# Mutating a minibinder against a Hyphobacterium DUF6438 protein

The target is a DUF6438 domain-containing protein from Hyphobacterium sp.

Target sequence: MRAFLLSISFFALAACATTGRSSDRIEISEGACFGSCPIYDLTLSPDDRYVLNGQRFTRVNGLTEGALSEGSYAYMARLLSDADFFNLPSDITFNNPELCPGPELSDLPPFTVTWTTRRGSHTVVWYTGCRNPVMRDLRDGLRDGFGYQSIVQPG

Starting minibinder: QPHYAFFDDGLSPEQREQLRELYAEYANIADAGSASSDDGASARERRRRIREEIREFRRNNLSSYQQ

Predicted complex (target, then binder):
């Protein structure tokens, strides 16, 4: 007789991984155009680091990673918040005639943004031939935020 | 590829600090929670000006580096 030693298996699933911010990301991609538009994927992290995959017409082809200027992510996140990004249409392409009416414009690049936060993830796909002042201003601001001229464009 | 690739490699330490201050200034603008049209318009104009300063800063300072 003995063995009533319950292994008090704690479900100490300290379920509380609510630190959240470590998983936040801004992801940007731009695609082909007629001409020499940089084609790339970019991942931006809250610690002001980036991972860039330059596919064509980029400063460096292939994977690059590095640091942004301090505060860059907070700036870009604020641009997205100010644009009410999570309420923007997810599809601003020819598949959405109300936002992209009329005949197709010539070969312009798509611009895609995904913002991931603790509240969720949202993606906007924008064909830049679809006139949209909100997305144009957002793209230009984001490009200034991550330094498009410095890390994406050929030197 | 440098293993410490850096986005602002062309900027001096002083220029990087100026850029950091601009980013922080924008990110810390309080939201216009009031319904006052004057306060809202002022905040919107300040946001627009800081964004324009950041764009001009990058255009001017990156060009001088590449010489």
């Amino acid at each position: 007789m003995r063995a009533f030693l319950l292994s008090i298996s704690f479900f100490a699933l300290a379920a509380c991984a609510t630190t959240g911010r470590s998983s936040d990301r801004i992801e940007i991609s731009e695609g082909a155009c007629f001409g020499s538009c940089p084609i790339y994927d970019l991942t931006l992290s809250p610690d002001d680091r980036y991972v860039l995959n330059g596919q064509r017409f980029t400063r460096v082809n292939g994977l690059t990673e590095g640091a942004l200027s301090e505060g860059s992510y907070a700036y870009m996140a604020r641009l997205l918040s100010d644009a009410d990004f999570f309420n923007l249409p997810s599809d601003i392409t020819f598949n959405n005639p109300e936002l992209c009416p009329g005949p197709e414009l010539s070969d312009l690049p798509p611009f895609t943004v995904t913002w991931t936060t603790r509240r969720g993830s949202h993606t906007v796909v924008w064909y830049t031939g679809c006139r949209n002042p909100v997305m144009r201003d957002l793209r230009d601001g984001l490009r200034d935020g991550f330094g498009y001229q410095s890390i994406v464009q050929p030197g | 590829q440098p293993h410490y690739a850096f986005f602002d490699d062309g900027l001096s330490p002083e220029q990087r600090e100026q850029l950091r201050e601009l980013y922080a200034e924008y990110a810390n603008i309080a939201d216009a929670g009031s319904a006052s049209s004057d306060d809202g318009a002022s905040a919107r104009e300040r946001r627009r000006r800081i964004r324009e300063e950041i764009r001009e800063f990058r255009r001017n300072n990156l060009s001088s580096y590449q010489q």

All structures here are modeled, so read every effect on binding as a prediction, not a measurement.

## Round 1: R51Y + R55E

R51Y + R55E is predicted to destabilize the complex severely. In the starting binder's second helix, R51 rests on target L79 and hydrogen-bonds to the target's D137 backbone, while R55 forms a salt bridge with target D144. The variant cannot be placed reliably. Glutamate beside D144 could turn attraction into repulsion, though either mutation may be responsible.

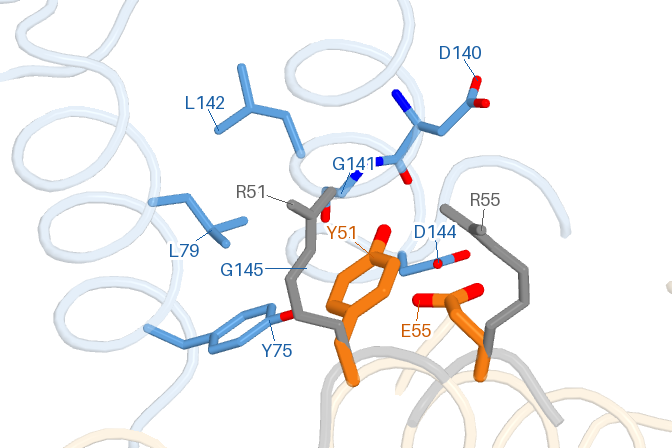
R51Y + R55E overlaid on the earlier pose near target L79 and D144, with old side chains gray, new ones orange and target residues blue. Only one of the repeated predictions is pictured each time, with dashes for its possible hydrogen bonds; the text follows the consensus of the predictions, so the two can differ.

## Round 2: R58Y

With R58Y, predicted affinity decreases sharply. R58, also in the second helix, lies against target D144 and hydrogen-bonds to its backbone. Tyrosine yields no dependable binding mode, suggesting that this acidic spot favors arginine's charge and flexible reach.

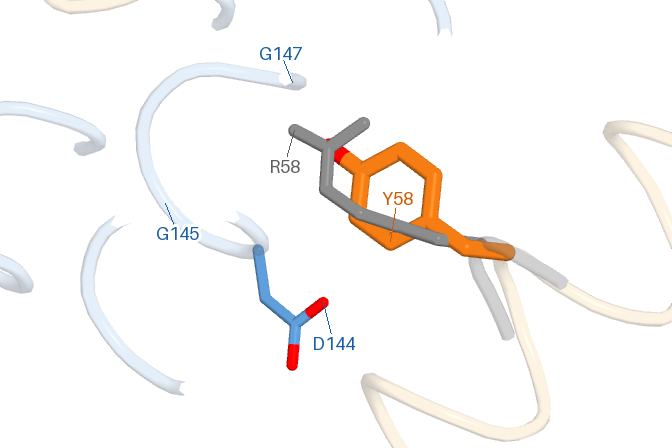
R58Y overlaid on the earlier pose beside target D144, G145 and G147.

## Round 3: N28E + R51L

N28E + R51L is far inferior by the score. N28, in the first helix, only grazes target R78. Leucine at 51 could in principle still touch target L79, but its side chain cannot hydrogen-bond to D137. The model finds no convincing pose, and the two effects cannot be separated.

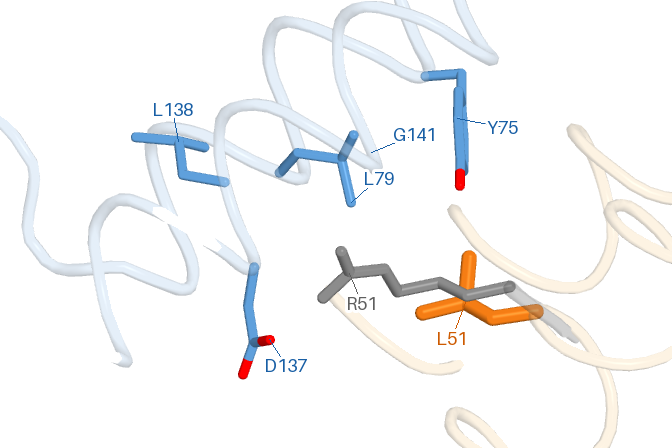
R51L overlaid on the earlier pose near target Y75, L79 and D137.

## Round 4: Y26E + D31Y

Y26E + D31Y brings a large decrease in predicted affinity. Y26, in the first helix, covers target Y75, R78 and L79 and hydrogen-bonds to D82. The binder's loop residue D31 pairs with target R78. The variant's placement is uncertain, plausibly because it gives up both a broad aromatic contact and a salt bridge.

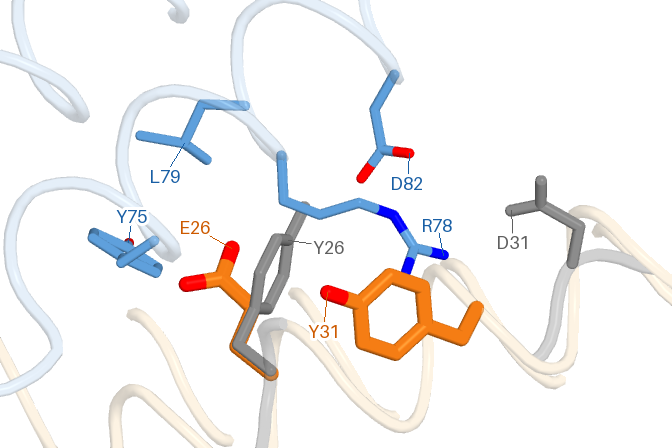
Y26E + D31Y overlaid on the earlier pose near target Y75, R78, L79 and D82.

## Round 5: F7N + R58S

F7N + R58S is predicted to destabilize the complex greatly. F7, in the N-terminal loop, supplies hydrophobic contact with target L68 and I151, which asparagine is poorly suited to replace. Serine is probably too short to do R58's job at target D144. No trustworthy pose emerges, and the starting design stays.

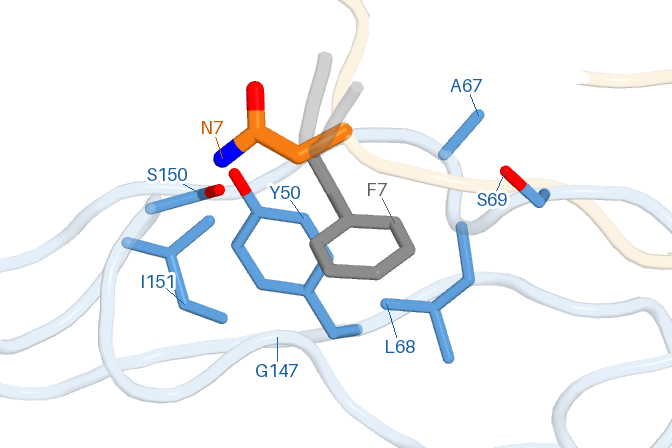
F7N overlaid on the earlier pose near target L68 and I151.

## Round 6: I54V

With I54V, predicted affinity increases, making this the best design so far. Isoleucine in the second helix touches target Y75, whereas valine touches both Y75 and D144. Binder L19 now meets target S69, and R58 adds a backbone hydrogen bond to target G145 and contact with G147.

In exchange, binder Y23 loses its hydrogen bond to target D144 and its packing against G145, and R51 loses its bond to target D137. Removing one methylene group may let the helices settle more comfortably.

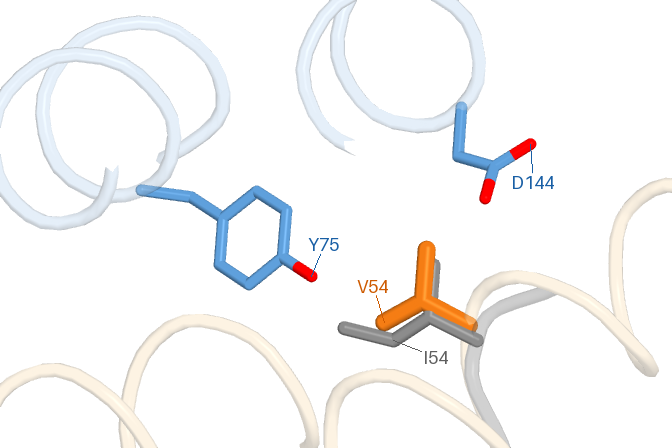
I54V beside target Y75 and D144.

## Round 7: Y4P + D8G

Y4P + D8G is superior by the score and joins I54V in the best design so far. Loop position 4 makes no lasting target contact before or after. D8 only brushes target A67, but G8 forms a backbone-to-backbone hydrogen bond with that strand residue. Glycine's flexibility may allow this pairing, although proline could also help by shaping the loop.

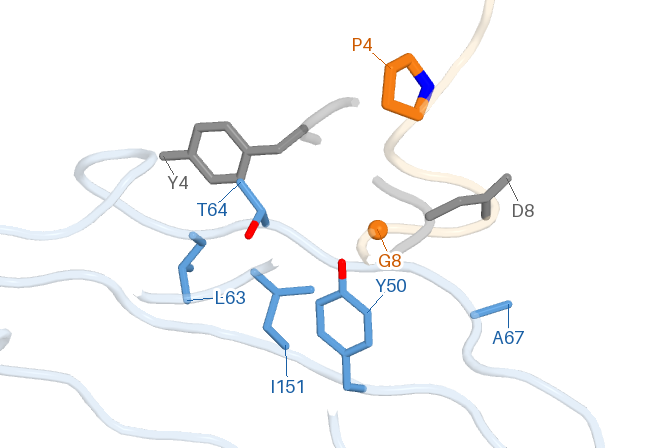
Y4P + D8G with target A67, Y50 and I151.

## Round 8: Y23H + L62W

Y23H + L62W is much inferior by the score. Y23, in the first helix, sits against target G71, S72 and Y75 and hydrogen-bonds to the G145 backbone. The shorter histidine keeps the packing but bonds to the S72 backbone instead. Loop residue 62 touches target Q149 as either leucine or tryptophan. Binder D9 gains a hydrogen bond to target S150, while I29 loses one to target R78.

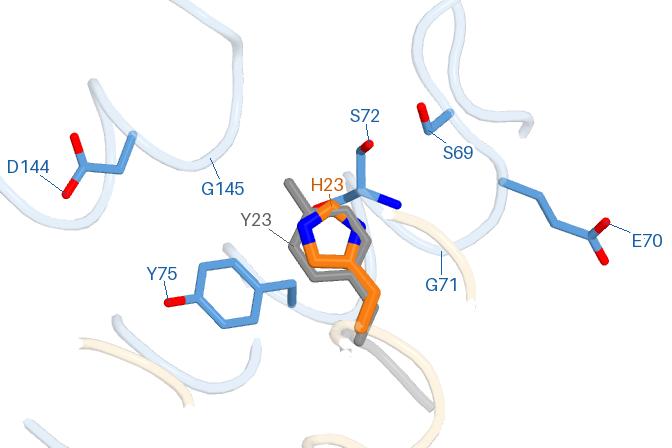
Y23H among target G71, S72, Y75 and G145.

## Round 9: R20A + Y23H

Predicted affinity decreases with R20A + Y23H. Alanine in the first helix still touches target E70, but removes a positive charge near that acid. H23 again swaps target G145 for S72 as its bonding partner, and binder D9 replaces F7 against target L68. Any of these could contribute.

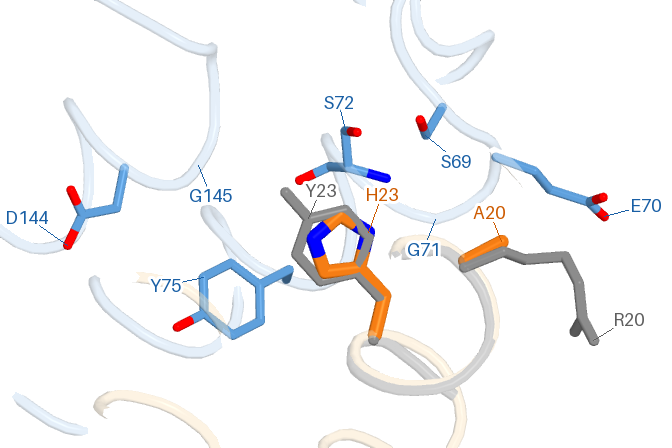
R20A + Y23H near target E70, S72, Y75 and G145.

## Round 10: Y23H + A35P

Y23H + A35P is predicted to destabilize the complex. Loop position 35 has no persistent target contact as either residue. H23 retains its packing but loses the bond to target G145 without a replacement. That is the likelier cause, though proline could act indirectly.

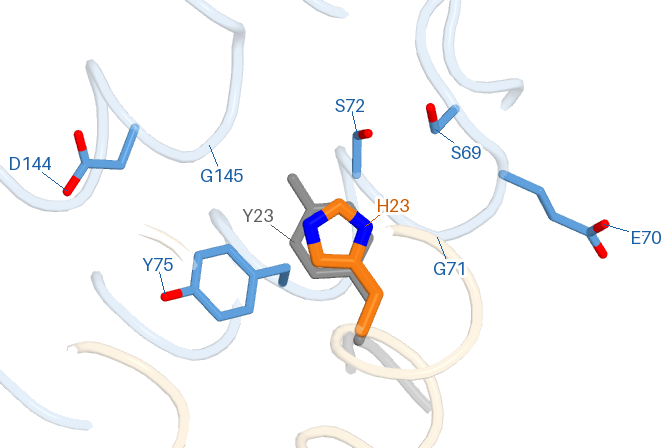
Y23H near target G71, S72, Y75 and G145.

## Round 11: F7P + Y23H

F7P + Y23H is inferior by the score. F7 lies against target A67 and L68, whereas proline hardly reaches A67. H23 once more bonds to target S72 in place of G145. Histidine at 23 is now a recurring suspect, but each test includes a second mutation.

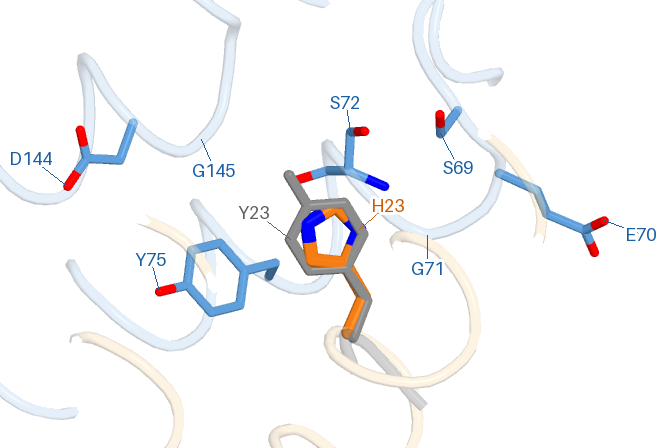
Y23H beside target S72, Y75 and G145.

## Round 12: L19F

L19F causes a steep decrease in predicted affinity. Leucine in the first helix rests on target S69, while phenylalanine only skims it, and binder D9 picks up contact with target L68. The ring may fit poorly here, but these small contact changes do not explain so large a penalty.

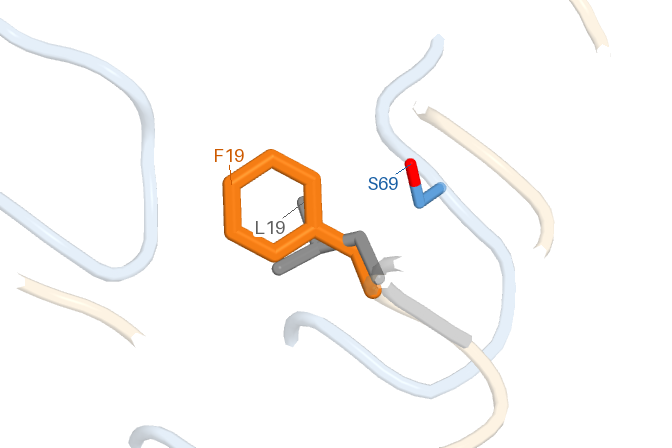
L19F next to target S69.

## Round 13: R20P + D31M

R20P + D31M is predicted to destabilize the complex strongly. P20 keeps the contact with target E70 and adds S69, while position 31 now only grazes target R78 as either residue. Binder F7 leaves target A67 and L68, and I29 loses its bond to R78, despite new contacts from binder D9 and A30. Proline lacks a backbone NH and may distort the first helix.

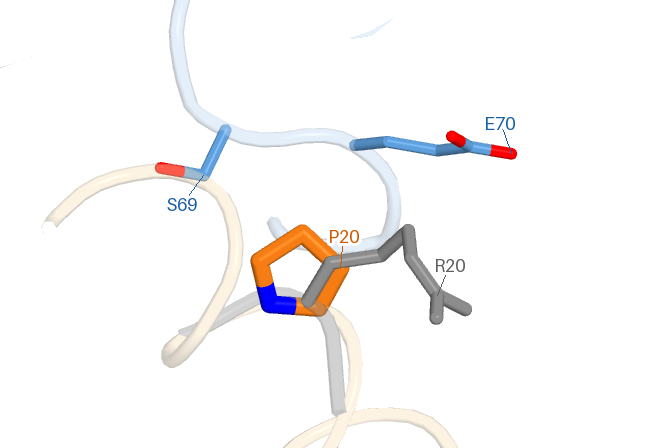
R20P beside target S69 and E70.

## Round 14: F6S + R16I

For F6S + R16I, predicted affinity decreases. Loop residue F6 shares a backbone hydrogen bond with target A67, and R16 in the first helix lightly touches target S69. Neither replacement holds a target contact. Serine has the same backbone groups, so the lost bond suggests a shift in the loop.

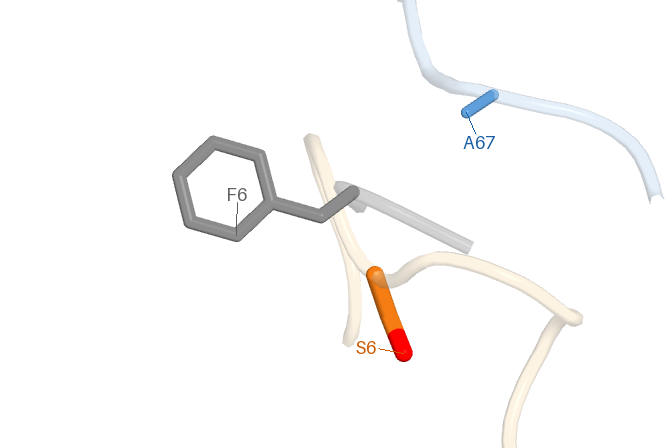
F6S near target A67.

## Round 15: G8V + Y23R

G8V + Y23R is far inferior by the score. G8 pairs with the backbone of target A67, and Y23 bridges target Y75 and G145. No reliable complex is modeled. Branched valine may restrict the loop, and arginine may fit the tyrosine site badly.

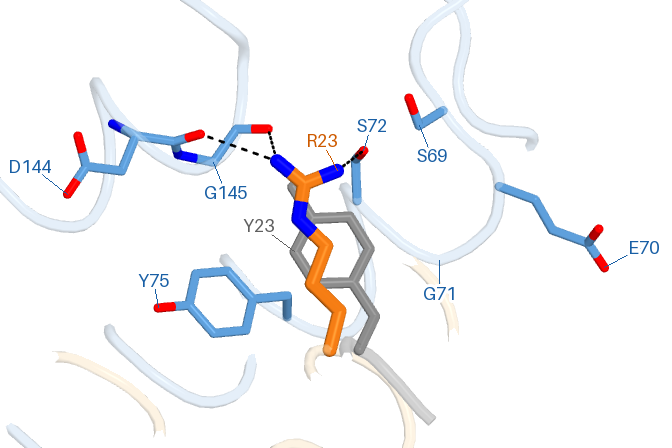
Y23R near target S72, Y75 and G145.

## Round 16: Y23L + A27E

Y23L + A27E leaves predicted affinity about unchanged and is not adopted. Leucine keeps the packing on target G71, S72 and Y75 but not the G145 bond. In the same helix, E27 turns a marginal contact with target R78 into a salt bridge.

Binder D9, R16 and R51 gain contacts, while Y26 and I29 lose hydrogen bonds. Gains may offset losses, so tyrosine at 23 does not appear indispensable.

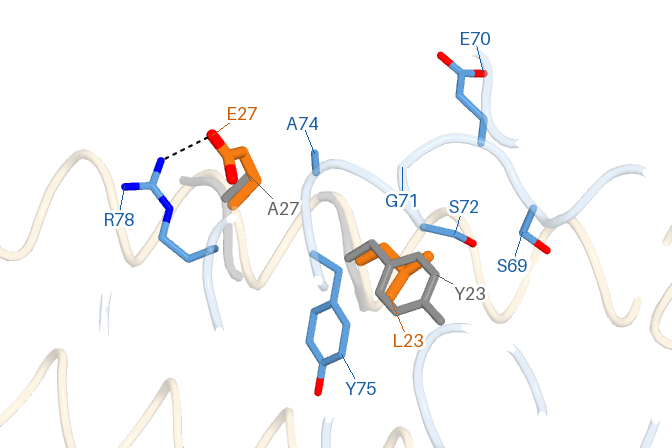
Y23L + A27E near target S72, Y75 and R78.

## Round 17: F6I + G8L

F6I + G8L is predicted to destabilize the complex. Both loop positions lose their backbone bonds to target A67, and binder F7 comes off A67 and L68. Binder D9 gains a bond to target S150, apparently too little compensation.

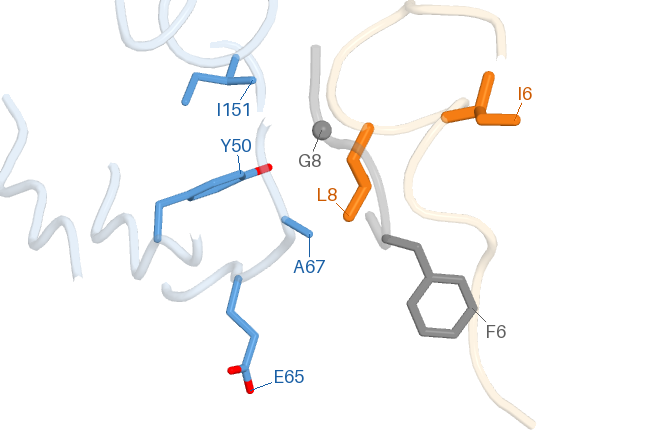
F6I + G8L near target A67, Y50 and I151.

## What the predictions favor

The best design overall, from round 7, carries Y4P + D8G + I54V. It is far superior to the start by the score, with a confidently modeled interface.

Final sequence: QPHPAFFGDGLSPEQREQLRELYAEYANIADAGSASSDDGASARERRRRIREEVREFRRNNLSSYQQ

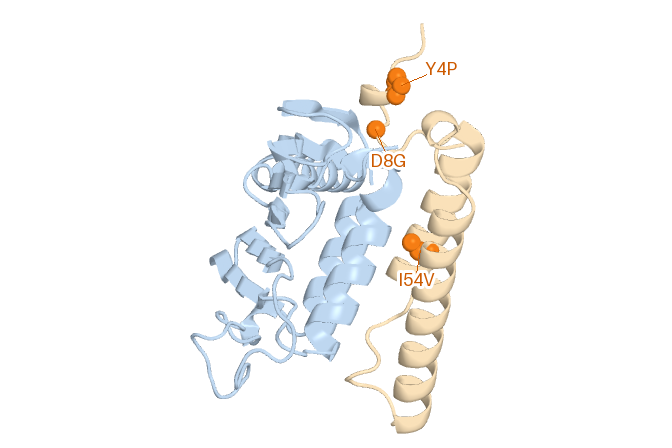
The final complex, with the target pale blue, the binder pale orange and the mutated side chains as orange spheres.

Around target Y75, R78 and L79, the predictions favor aromatic and aliphatic packing from binder Y23, Y26 and V54, with valine preferred to isoleucine. Both tyrosines also make hydrogen bonds, although leucine at 23 is tolerated alongside E27.

The target's acidic residues are met by arginines: R47 at D82, and R55 and R58 at D144. Binder R51 adds packing on target L79. At the target's A67 strand, the favored loop is F6, F7 and G8, with two backbone bonds flanking a hydrophobic contact.

The clearest changes to avoid, each tested alone, are aromatic replacements for binder L19 and R58. Paired mutations also argue, less directly, against histidine at 23, proline at 20, acids at 26 or 55, and replacing R51 or any of binder residues 6 to 8.